How can a small helical protein grip a site where greasy side chains lie among charged ones and exposed backbone? Covering the nonpolar surface is favorable, but every polar group that loses its water needs a new partner. That is the problem posed here by the target, a GrpB family protein from Pseudomonadota, to a minibinder of 75 residues.

Target sequence: MALTSKICAYENHWPAAFSAERARIVQGFGDELMAVHHVGSTAVPGLAAKPEIDLLLVVVEHRDEAARNAFMATLGYVRGSNLSPGHHFYRRDVEGVRTHKVHVCICGHEQIGRMLVFRDLLRQDSDLRQQYQDLKLALEADNRGGIGEYLAQKAPFIDAVMARQG

Starting binder: MRSRRRRRLLRRIDREAERWRDLYRDRMGPFESEEDEESFYQFARSFLRGKLEVDPDADPAALLSNELLFLLAFD

Here is the predicted structure of the unmutated complex.
């Protein structure tokens, strides 16, 4: 059974859902935790998105990973691939449906800037937000394209937007 | 000299794209079809070529992981 969510209209409760999960997660971190950000499409009011809350935690260092993995498991998270040095990933599913994704990035990791800048551009520029929404909905509607075509079309859009910010 | 370094780079790209296709299949799978699996593989190869032409010393595994996690966050 696929765990895939469908893109839905923006839901006003997503900021509160982020805040509630932030409160649970931070209990497993000490003074290494520098910041917690709401990122991803659910962090952009007015943007249709899969209803999967993305949290970005910024840490000065990755500490006892076994203890952190065990703590996150008590909250329902499974450690995902952490093959990128400095960017660790956890996912949470409830009754077979993805609900949350947690990114733990070491301070200075390039993903931090990428996620925050793209989020902020979508927050600030309604024309860009509409263009991105239309792209995502068109790609989802084309079920024959598969995941590869979806990624191949989304990435260039984002790259073009981010290049203008440099 | 570029010819030998370039051939090594292309082989690295191929290996990493294959590894990511296999990981995606195991963790996110299955793919909708063999054609979808091939499209995912070709995306990974194309992405890595674009990045490694700019910075040949970058780590392909890190580049792919970062890109996939970023794209999935903005679903």
């Amino acid at each position: 059974m696929a765990l895939t969510s469908k893109i839905c209209a923006y839901e006003n409760h997503w900021p509160a859902a982020f805040s509630a999960e932030r409160a649970r997660i931070v209990q497993g971190f000490g003074d290494e935790l520098m910041a917690v950000h709401h990122v991803g499409s659910t962090a952009v009011p007015g943007l249709a998105a899969k209803p999967e809350i993305d949290l970005l935690l910024v840490v000065v260092e990755h500490r006892d990973e076994a203890a952190r993995n065990a703590f996150m498991a008590t909250l329902g998270y499974v450690r995902g691939s952490n093959l990128s040095p400095g960017h660790h990933f956890y996912r949470r599913d409830v009754e077979g449906v993805r609900t949350h994704k947690v990114h733990v990035c070491i301070c200075g990791h390039e993903q931090i800037g990428r996620m925050l800048v793209f989020r902020d551009l979508l927050r600030q520029d309604s024309d860009l937000r509409q263009q991105y929404q239309d792209l995502k909905l068109a790609l989802e509607a084309d079920n024959r394209g598969g995941i590869g075509e979806y990624l191949a079309q989304k990435a260039p859009f984002i790259d073009a937007v981010m290049a203008r910010q440099g | 000299m570029r010819s030998r370094r370039r051939r090594r780079l292309l082989r690295r790209i191929d290996r990493e794209a294959e590894r990511w296709r296999d990981l995606y299949r195991d963790r996110m799978g299955p793919f909708e079809s063999e054609e979808d699996e091939e499209s995912f593989y070709q995306f990974a190869r194309s992405f890595l070529r674009g990045k490694l032409e700019v910075d040949p010393d970058a780590d392909p595994a890190a580049l792919l992981s970062n890109e996939l996690l970023f794209l999935l966050a903005f679903d």

Nothing here is measured in an experiment: structures and outcomes alike are computed. Each mutant carries one or more replacements in the binder and is compared with the baseline, the best design so far.

What does Arg19Ala/Phe31Tyr/Asn66Pro/Asp75Leu do to the starting design?

Prediction: The mutant ranks far lower. The binder's terminal Asp75 forms salt bridges with target Lys50 and Lys154, whereas leucine lies against target Tyr150 and Leu151. Pro66 loses the hydrogen bond to target Ser84, Tyr31 leaves target Ile147, and position 19 has no steady contact either way. Lost charge pairing and a proline within a helix are both plausible causes, though neither is isolated.

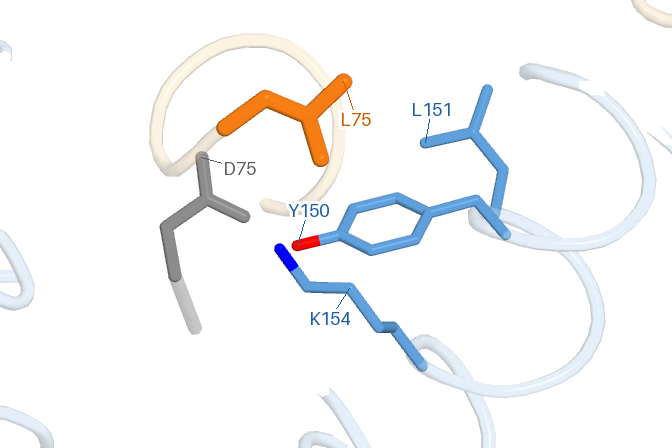
Asp75Leu near target Tyr150, Leu151 and Lys154, with the old binder laid onto the new pose, the old side chain gray, the new one orange and target residues blue. Throughout, dashed lines are the polar contacts of just the one model drawn; the text goes by what most predictions agree on, which may be fewer bonds.

How does Leu69Val, in the third helix, fare?

Prediction: It ranks about level with the baseline. Leucine touches target His87 and Phe89; the shorter valine keeps His87 and trades Phe89 for Leu83, apparently an even exchange of nonpolar contacts.

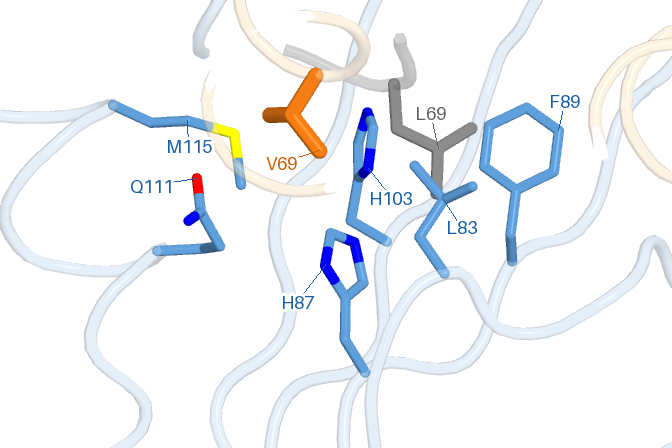
Leu69Val among target Leu83, His87 and Phe89.

What follows from Tyr24Gln/Phe40Trp/Phe43Ser/Ala62Gly?

Prediction: This combination ranks far lower. In the baseline, the binder's Tyr24 covers target Ile147, Phe40 covers target Leu151, and Phe43 covers target Leu151 and Ala152. The mutant cannot be placed reliably, so its contacts are unknown. Disturbing three aromatic residues over one hydrophobic patch may be responsible.

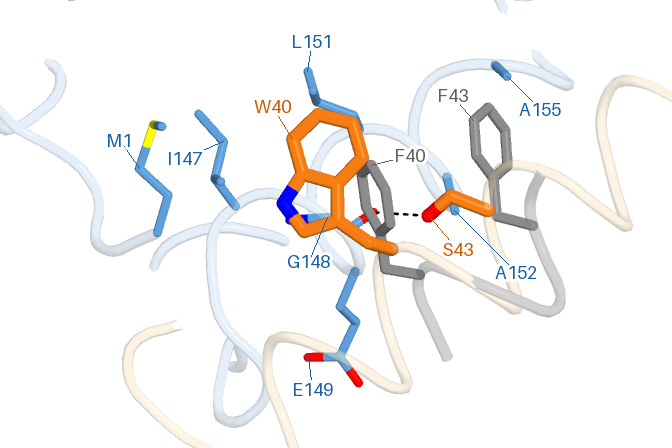
Phe43Ser and Phe40Trp beside target Ile147, Leu151 and Ala152.

And what about Ala62Gly alone?

Prediction: The rank is essentially unchanged. Alanine only grazes target Ser84 and Pro85 from the third helix, and glycine only grazes target Leu83. This suggests that the preceding loss involves the other three replacements.

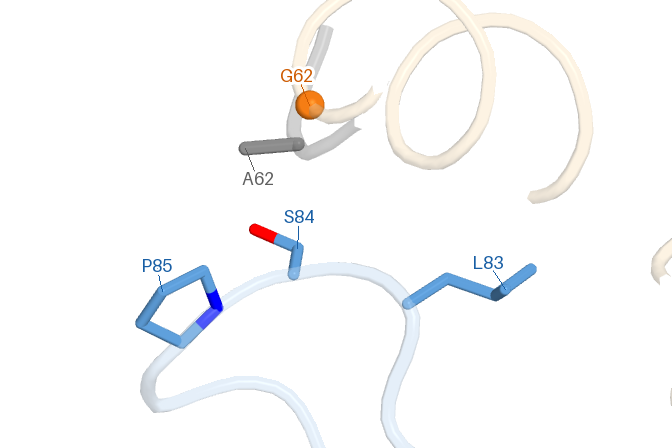
Ala62Gly near target Leu83, Ser84 and Pro85.

What is the effect of Ala73Leu, at the end of the third helix?

Prediction: It ranks much like the baseline. Alanine touches target Asp54 and makes a backbone hydrogen bond with target Ser41. Leucine also reaches target Gly40, His103 and Met115 but loses that bond, so the extra packing may merely offset the loss.

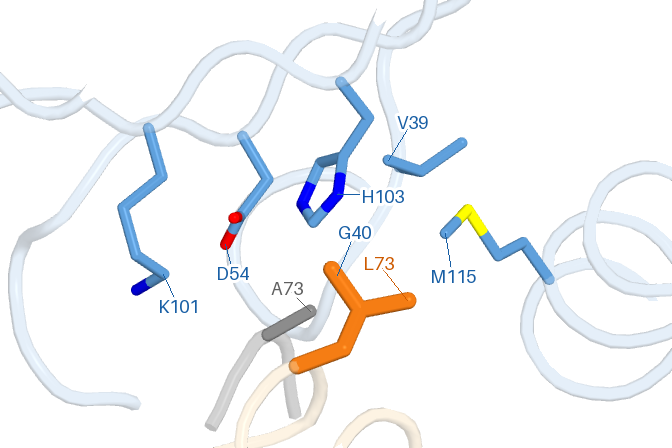
Ala73Leu among target Gly40, Asp54, His103 and Met115.

Where does Leu23Lys/Arg27Phe/Asn66Thr/Leu71Phe rank?

Prediction: About where the baseline does. Lys23 still rests on target Leu83, while Phe27 exchanges arginine's contact with target Ser81 for Leu83 and Phe89. Thr66 lacks the hydrogen bond to target Ser84, and Phe71 stays on target Leu151 and Ala155 while reaching Ile158. Gains and losses may cancel, or each may be small.

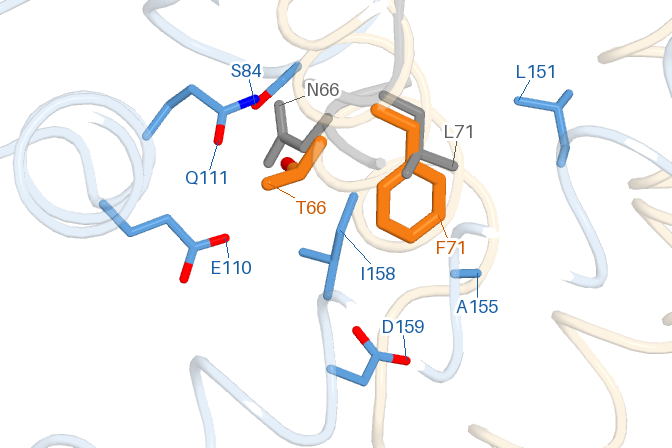
Leu71Phe and Asn66Thr with target Ser84, Gln111, Leu151, Ala155 and Ile158.

What happens with Glu34Pro, in the second helix?

Prediction: The ranking hardly moves. Neither residue has a lasting contact with the target. Proline lacks the amide hydrogen that a helix normally uses, but it is often tolerated near a helix's beginning, as it seems to be here.

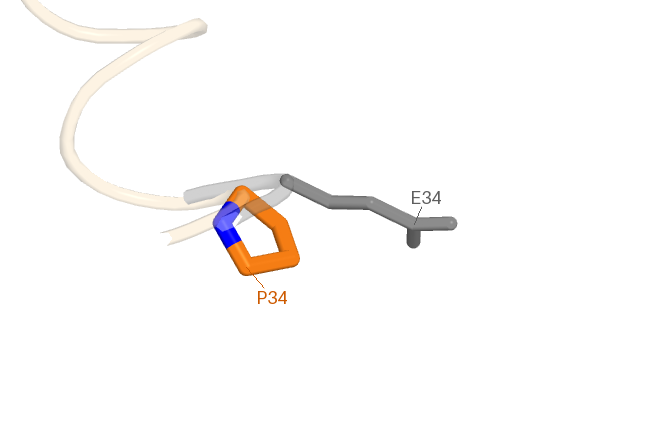
Glu34Pro, with no target residue close enough to be drawn.

How does Phe43Val/Asp59Met/Ala73Phe/Asp75His compare?

Prediction: It ranks far lower, and no dependable pose emerges. Histidine cannot reproduce aspartate's salt bridges with target Lys50 and Lys154, phenylalanine at 73 may crowd target Asp54, and valine at 43 offers less surface to target Leu151. The binder's Asp59 has no steady contact to lose. Blame cannot be assigned, although both mutants lacking Asp75 fare badly.

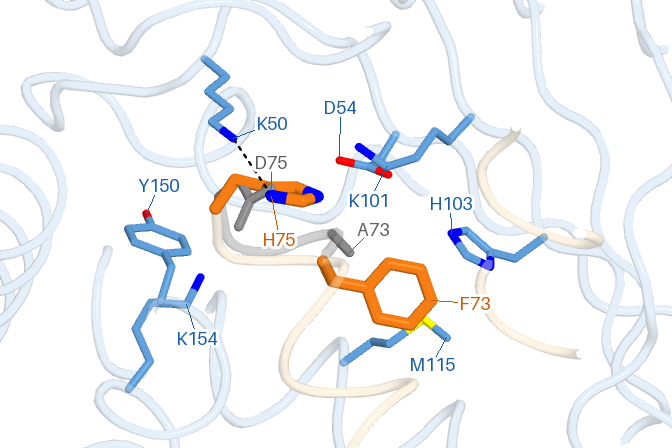
Asp75His and Ala73Phe near target Lys50, Asp54, His103 and Lys154.

What does Asp36Leu do in the second helix?

Prediction: The mutant ranks lower. Aspartate hydrogen-bonds to the backbone of target Ile147 and Gly148, while leucine only leans on target Gly145 and Gly146. A carboxylate can accept bonds from exposed backbone amides and a hydrocarbon cannot, which probably explains the decline.

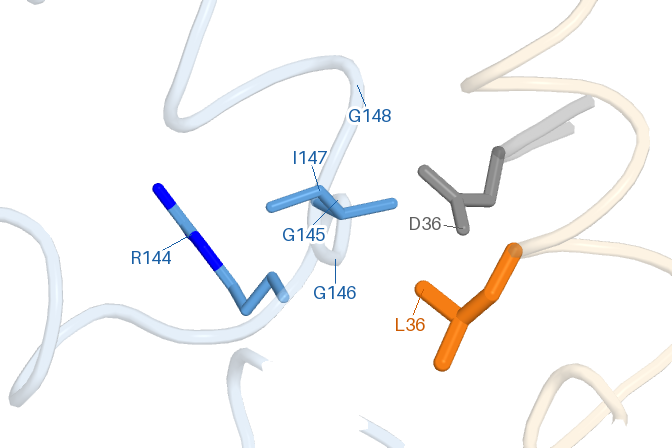
Asp36Leu beside the target stretch from Arg144 to Gly148.

How does Asn66Thr behave by itself?

Prediction: It ranks on a par with the baseline. This time threonine keeps both the hydrogen bond to target Ser84 and the bond from its own backbone to target Gln111, although it no longer packs against the latter. Either small polar side chain seems to serve.

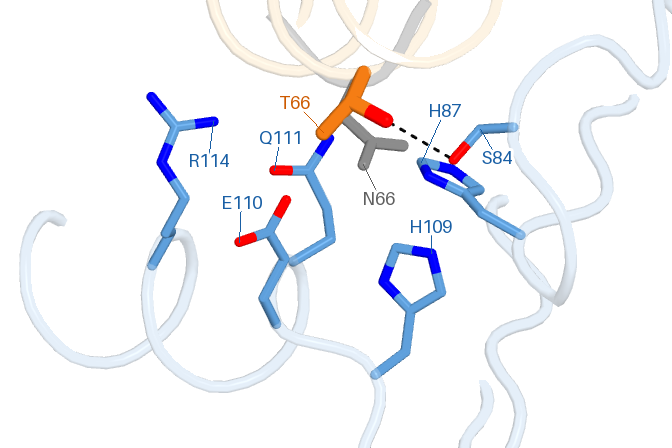
Asn66Thr near target Ser84, Gln111 and Arg114.

What results from Phe43Val/Leu69Gln/Phe70Arg/Ala73Thr?

Prediction: The rank stays about the same, although the binder shifts. Arg70 leaves phenylalanine's largely hydrophobic pocket for a salt bridge with target Asp159. Gln69 and Thr73 hydrogen-bond to target Ser84 and Gln111 respectively, and Val43 moves onto target Gly148 and Glu149. New polar contacts may compensate for the lost packing.

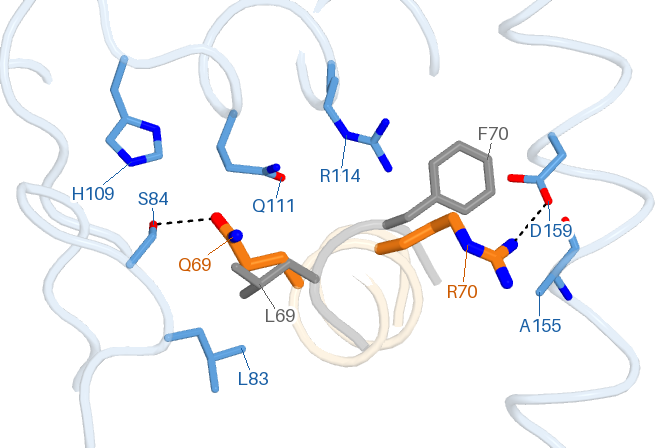
Leu69Gln and Phe70Arg with target Leu83, Ser84 and Asp159, the old binder laid onto the new pose.

Where does Phe70Thr place?

Prediction: It ranks alongside the baseline, which is still the starting design. Phenylalanine lies against target Arg114, Met115, Phe118 and Ile158. Threonine retains only the Ile158 packing but hydrogen-bonds to target Gln111 and Arg114, suggesting that the ring is dispensable.

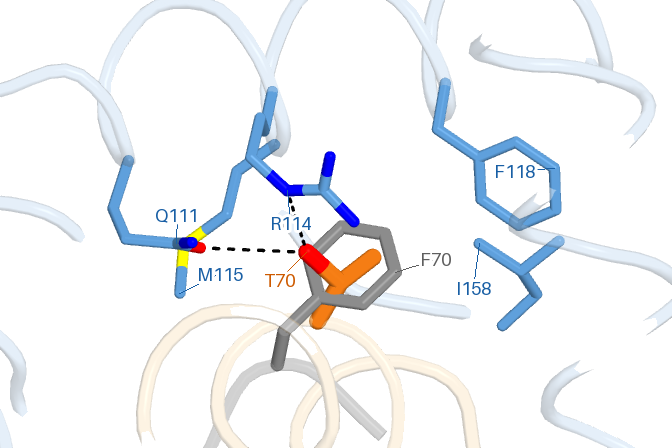
Phe70Thr among target Gln111, Arg114, Phe118 and Ile158.

Where does Phe70Leu place?

Prediction: It ranks far higher and becomes the baseline. Leucine keeps the ring's packing partners and also reaches target Met162. Nearby, the binder's Asn66 now bonds to target Gln111 through its side chain, while Glu67 loses its salt bridge with target Arg114. A branched aliphatic group probably fits this pocket better than a rigid ring, while preserving hydrophobic contact that threonine and arginine give up.

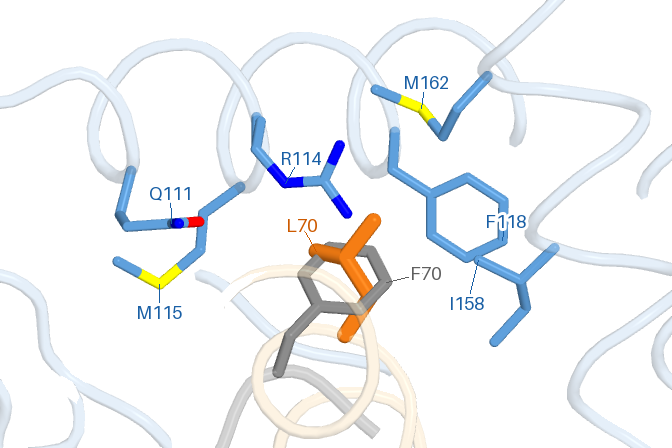
Phe70Leu among target Arg114, Met115, Phe118, Ile158 and Met162.

With Leu70 carried forward, what does Phe43Lys/Leu64Lys/Glu67Ile/Ala73Ile do?

Prediction: The mutant ranks far lower and has no trustworthy placement. Lysine puts a charge where Phe43 covers target Leu151 and Ala152, and isoleucine adds bulk where Ala73 meets the backbone of target Ser41. Either could hurt. So could replacing Leu64, which just brushes target Leu83, or Glu67, which sits near the like charge of target Asp159.

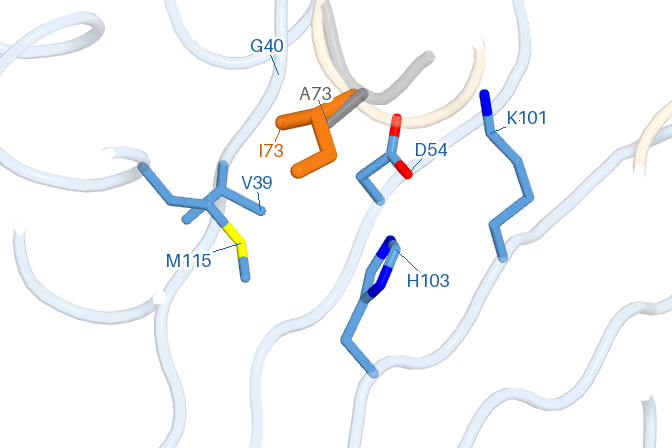
Ala73Ile near target Gly40, Asp54, His103 and Met115.

What is the outcome of Leu69Thr?

Prediction: It ranks higher and is carried forward. In this baseline Leu69 rests on target Gln111 and Met115; threonine keeps both and adds target His87. The binder's Pro30 also gains a backbone hydrogen bond with target Met1. A small, partly polar residue may suit these mixed surroundings, although Thr69 shows no hydrogen bond to the target. The similarly shaped valine is neutral on a different baseline, so the hydroxyl's role remains uncertain.

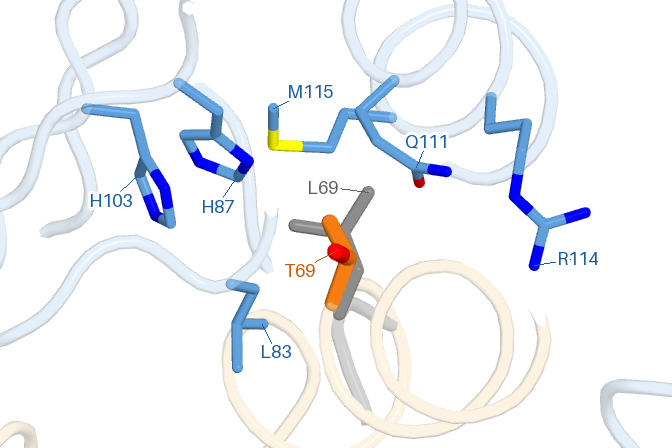
Leu69Thr beside target His87, Gln111 and Met115.

How does Leu23Val/Arg27Tyr/Met28Glu/Ala62Arg fare?

Prediction: The mutant ranks higher, and all four replacements join the baseline. In the first helix, Val23 adds target Leu83 to its contact with Ser81. Tyr27 gives up target Ser81, keeps Leu83 and Phe89, and extends to Lys101 and His103. Glu28 trades methionine's packing on target Phe89 for a salt bridge with Lys101, despite the nearby target Glu52. Arg62 pairs with target Glu110, where alanine has no steady partner. Complementary charges and broader packing plausibly help, but no single replacement can take the credit.

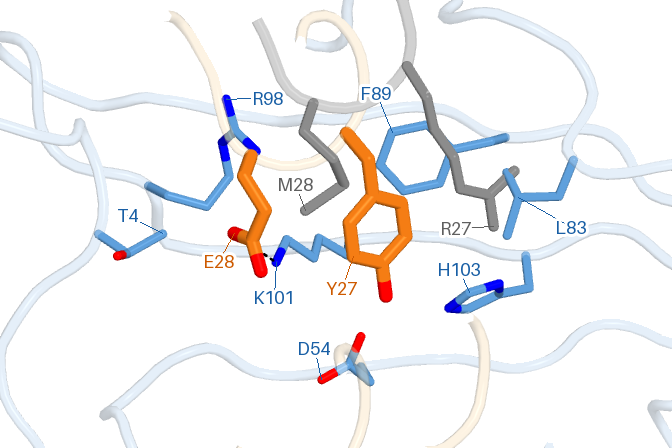
Arg27Tyr and Met28Glu with target Leu83, Phe89, Arg98, Lys101 and His103.

What does Glu32Gln do in the loop after the first helix?

Prediction: It ranks about the same and is not kept. Glutamate scarcely reaches target Ala2, and glutamine touches target Met1. The charge at this peripheral position appears to matter little.

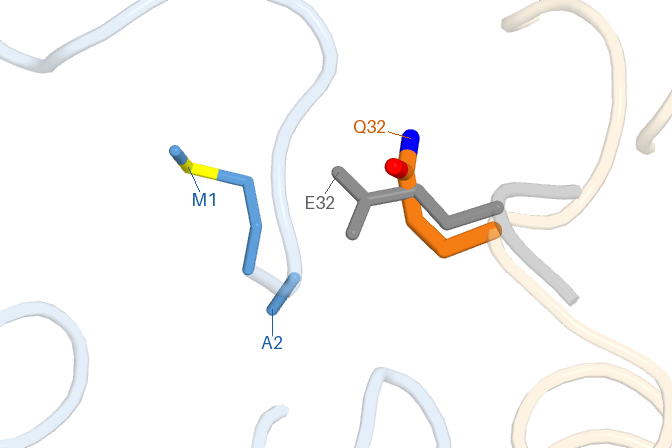
Glu32Gln near target Met1 and Ala2.

The best design overall carries Leu23Val/Arg27Tyr/Met28Glu/Ala62Arg/Leu69Thr/Phe70Leu. It ranks far higher than the start, and its interface is predicted with confidence.

Final binder: MRSRRRRRLLRRIDREAERWRDVYRDYEGPFESEEDEESFYQFARSFLRGKLEVDPDADPARLLSNELTLLLAFD

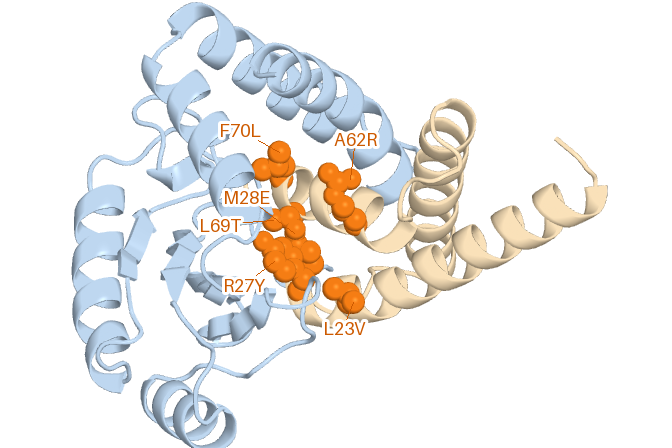
The whole final complex, with the target pale blue, the binder pale orange and the side chains that differ from the start as orange spheres.

What, then, does this target want? Most clearly, the predictions favor leucine at binder position 70, against target Met115, Ile158 and Met162, with threonine beside it at 69. They also favor, as a group, Val23 and Tyr27 on the surface around target Leu83, an acid at 28 facing target Lys101, and a base at 62 facing target Glu110.

The favored designs also keep much of the original interface. The binder's Asp36 bonds to the backbone at target Ile147, and aromatic residues at 24, 31, 40 and 43 cover the patch from target Ile147 to Ala152. At the binder's tail, Leu71 packs against target Leu151 and Ala155, Ala73 meets the backbone of target Ser41, and Asp75 pairs with target Lys50 and Lys154. Its Phe74, never varied, nestles against target Phe118 and Tyr132.

The predictions argue against a hydrocarbon in place of Asp36. Less certainly, since the evidence comes from combined replacements, they discourage removing the acid at 75, placing proline at 66, making 43 polar or charged, and putting phenylalanine or isoleucine at 73, although leucine is tolerated there.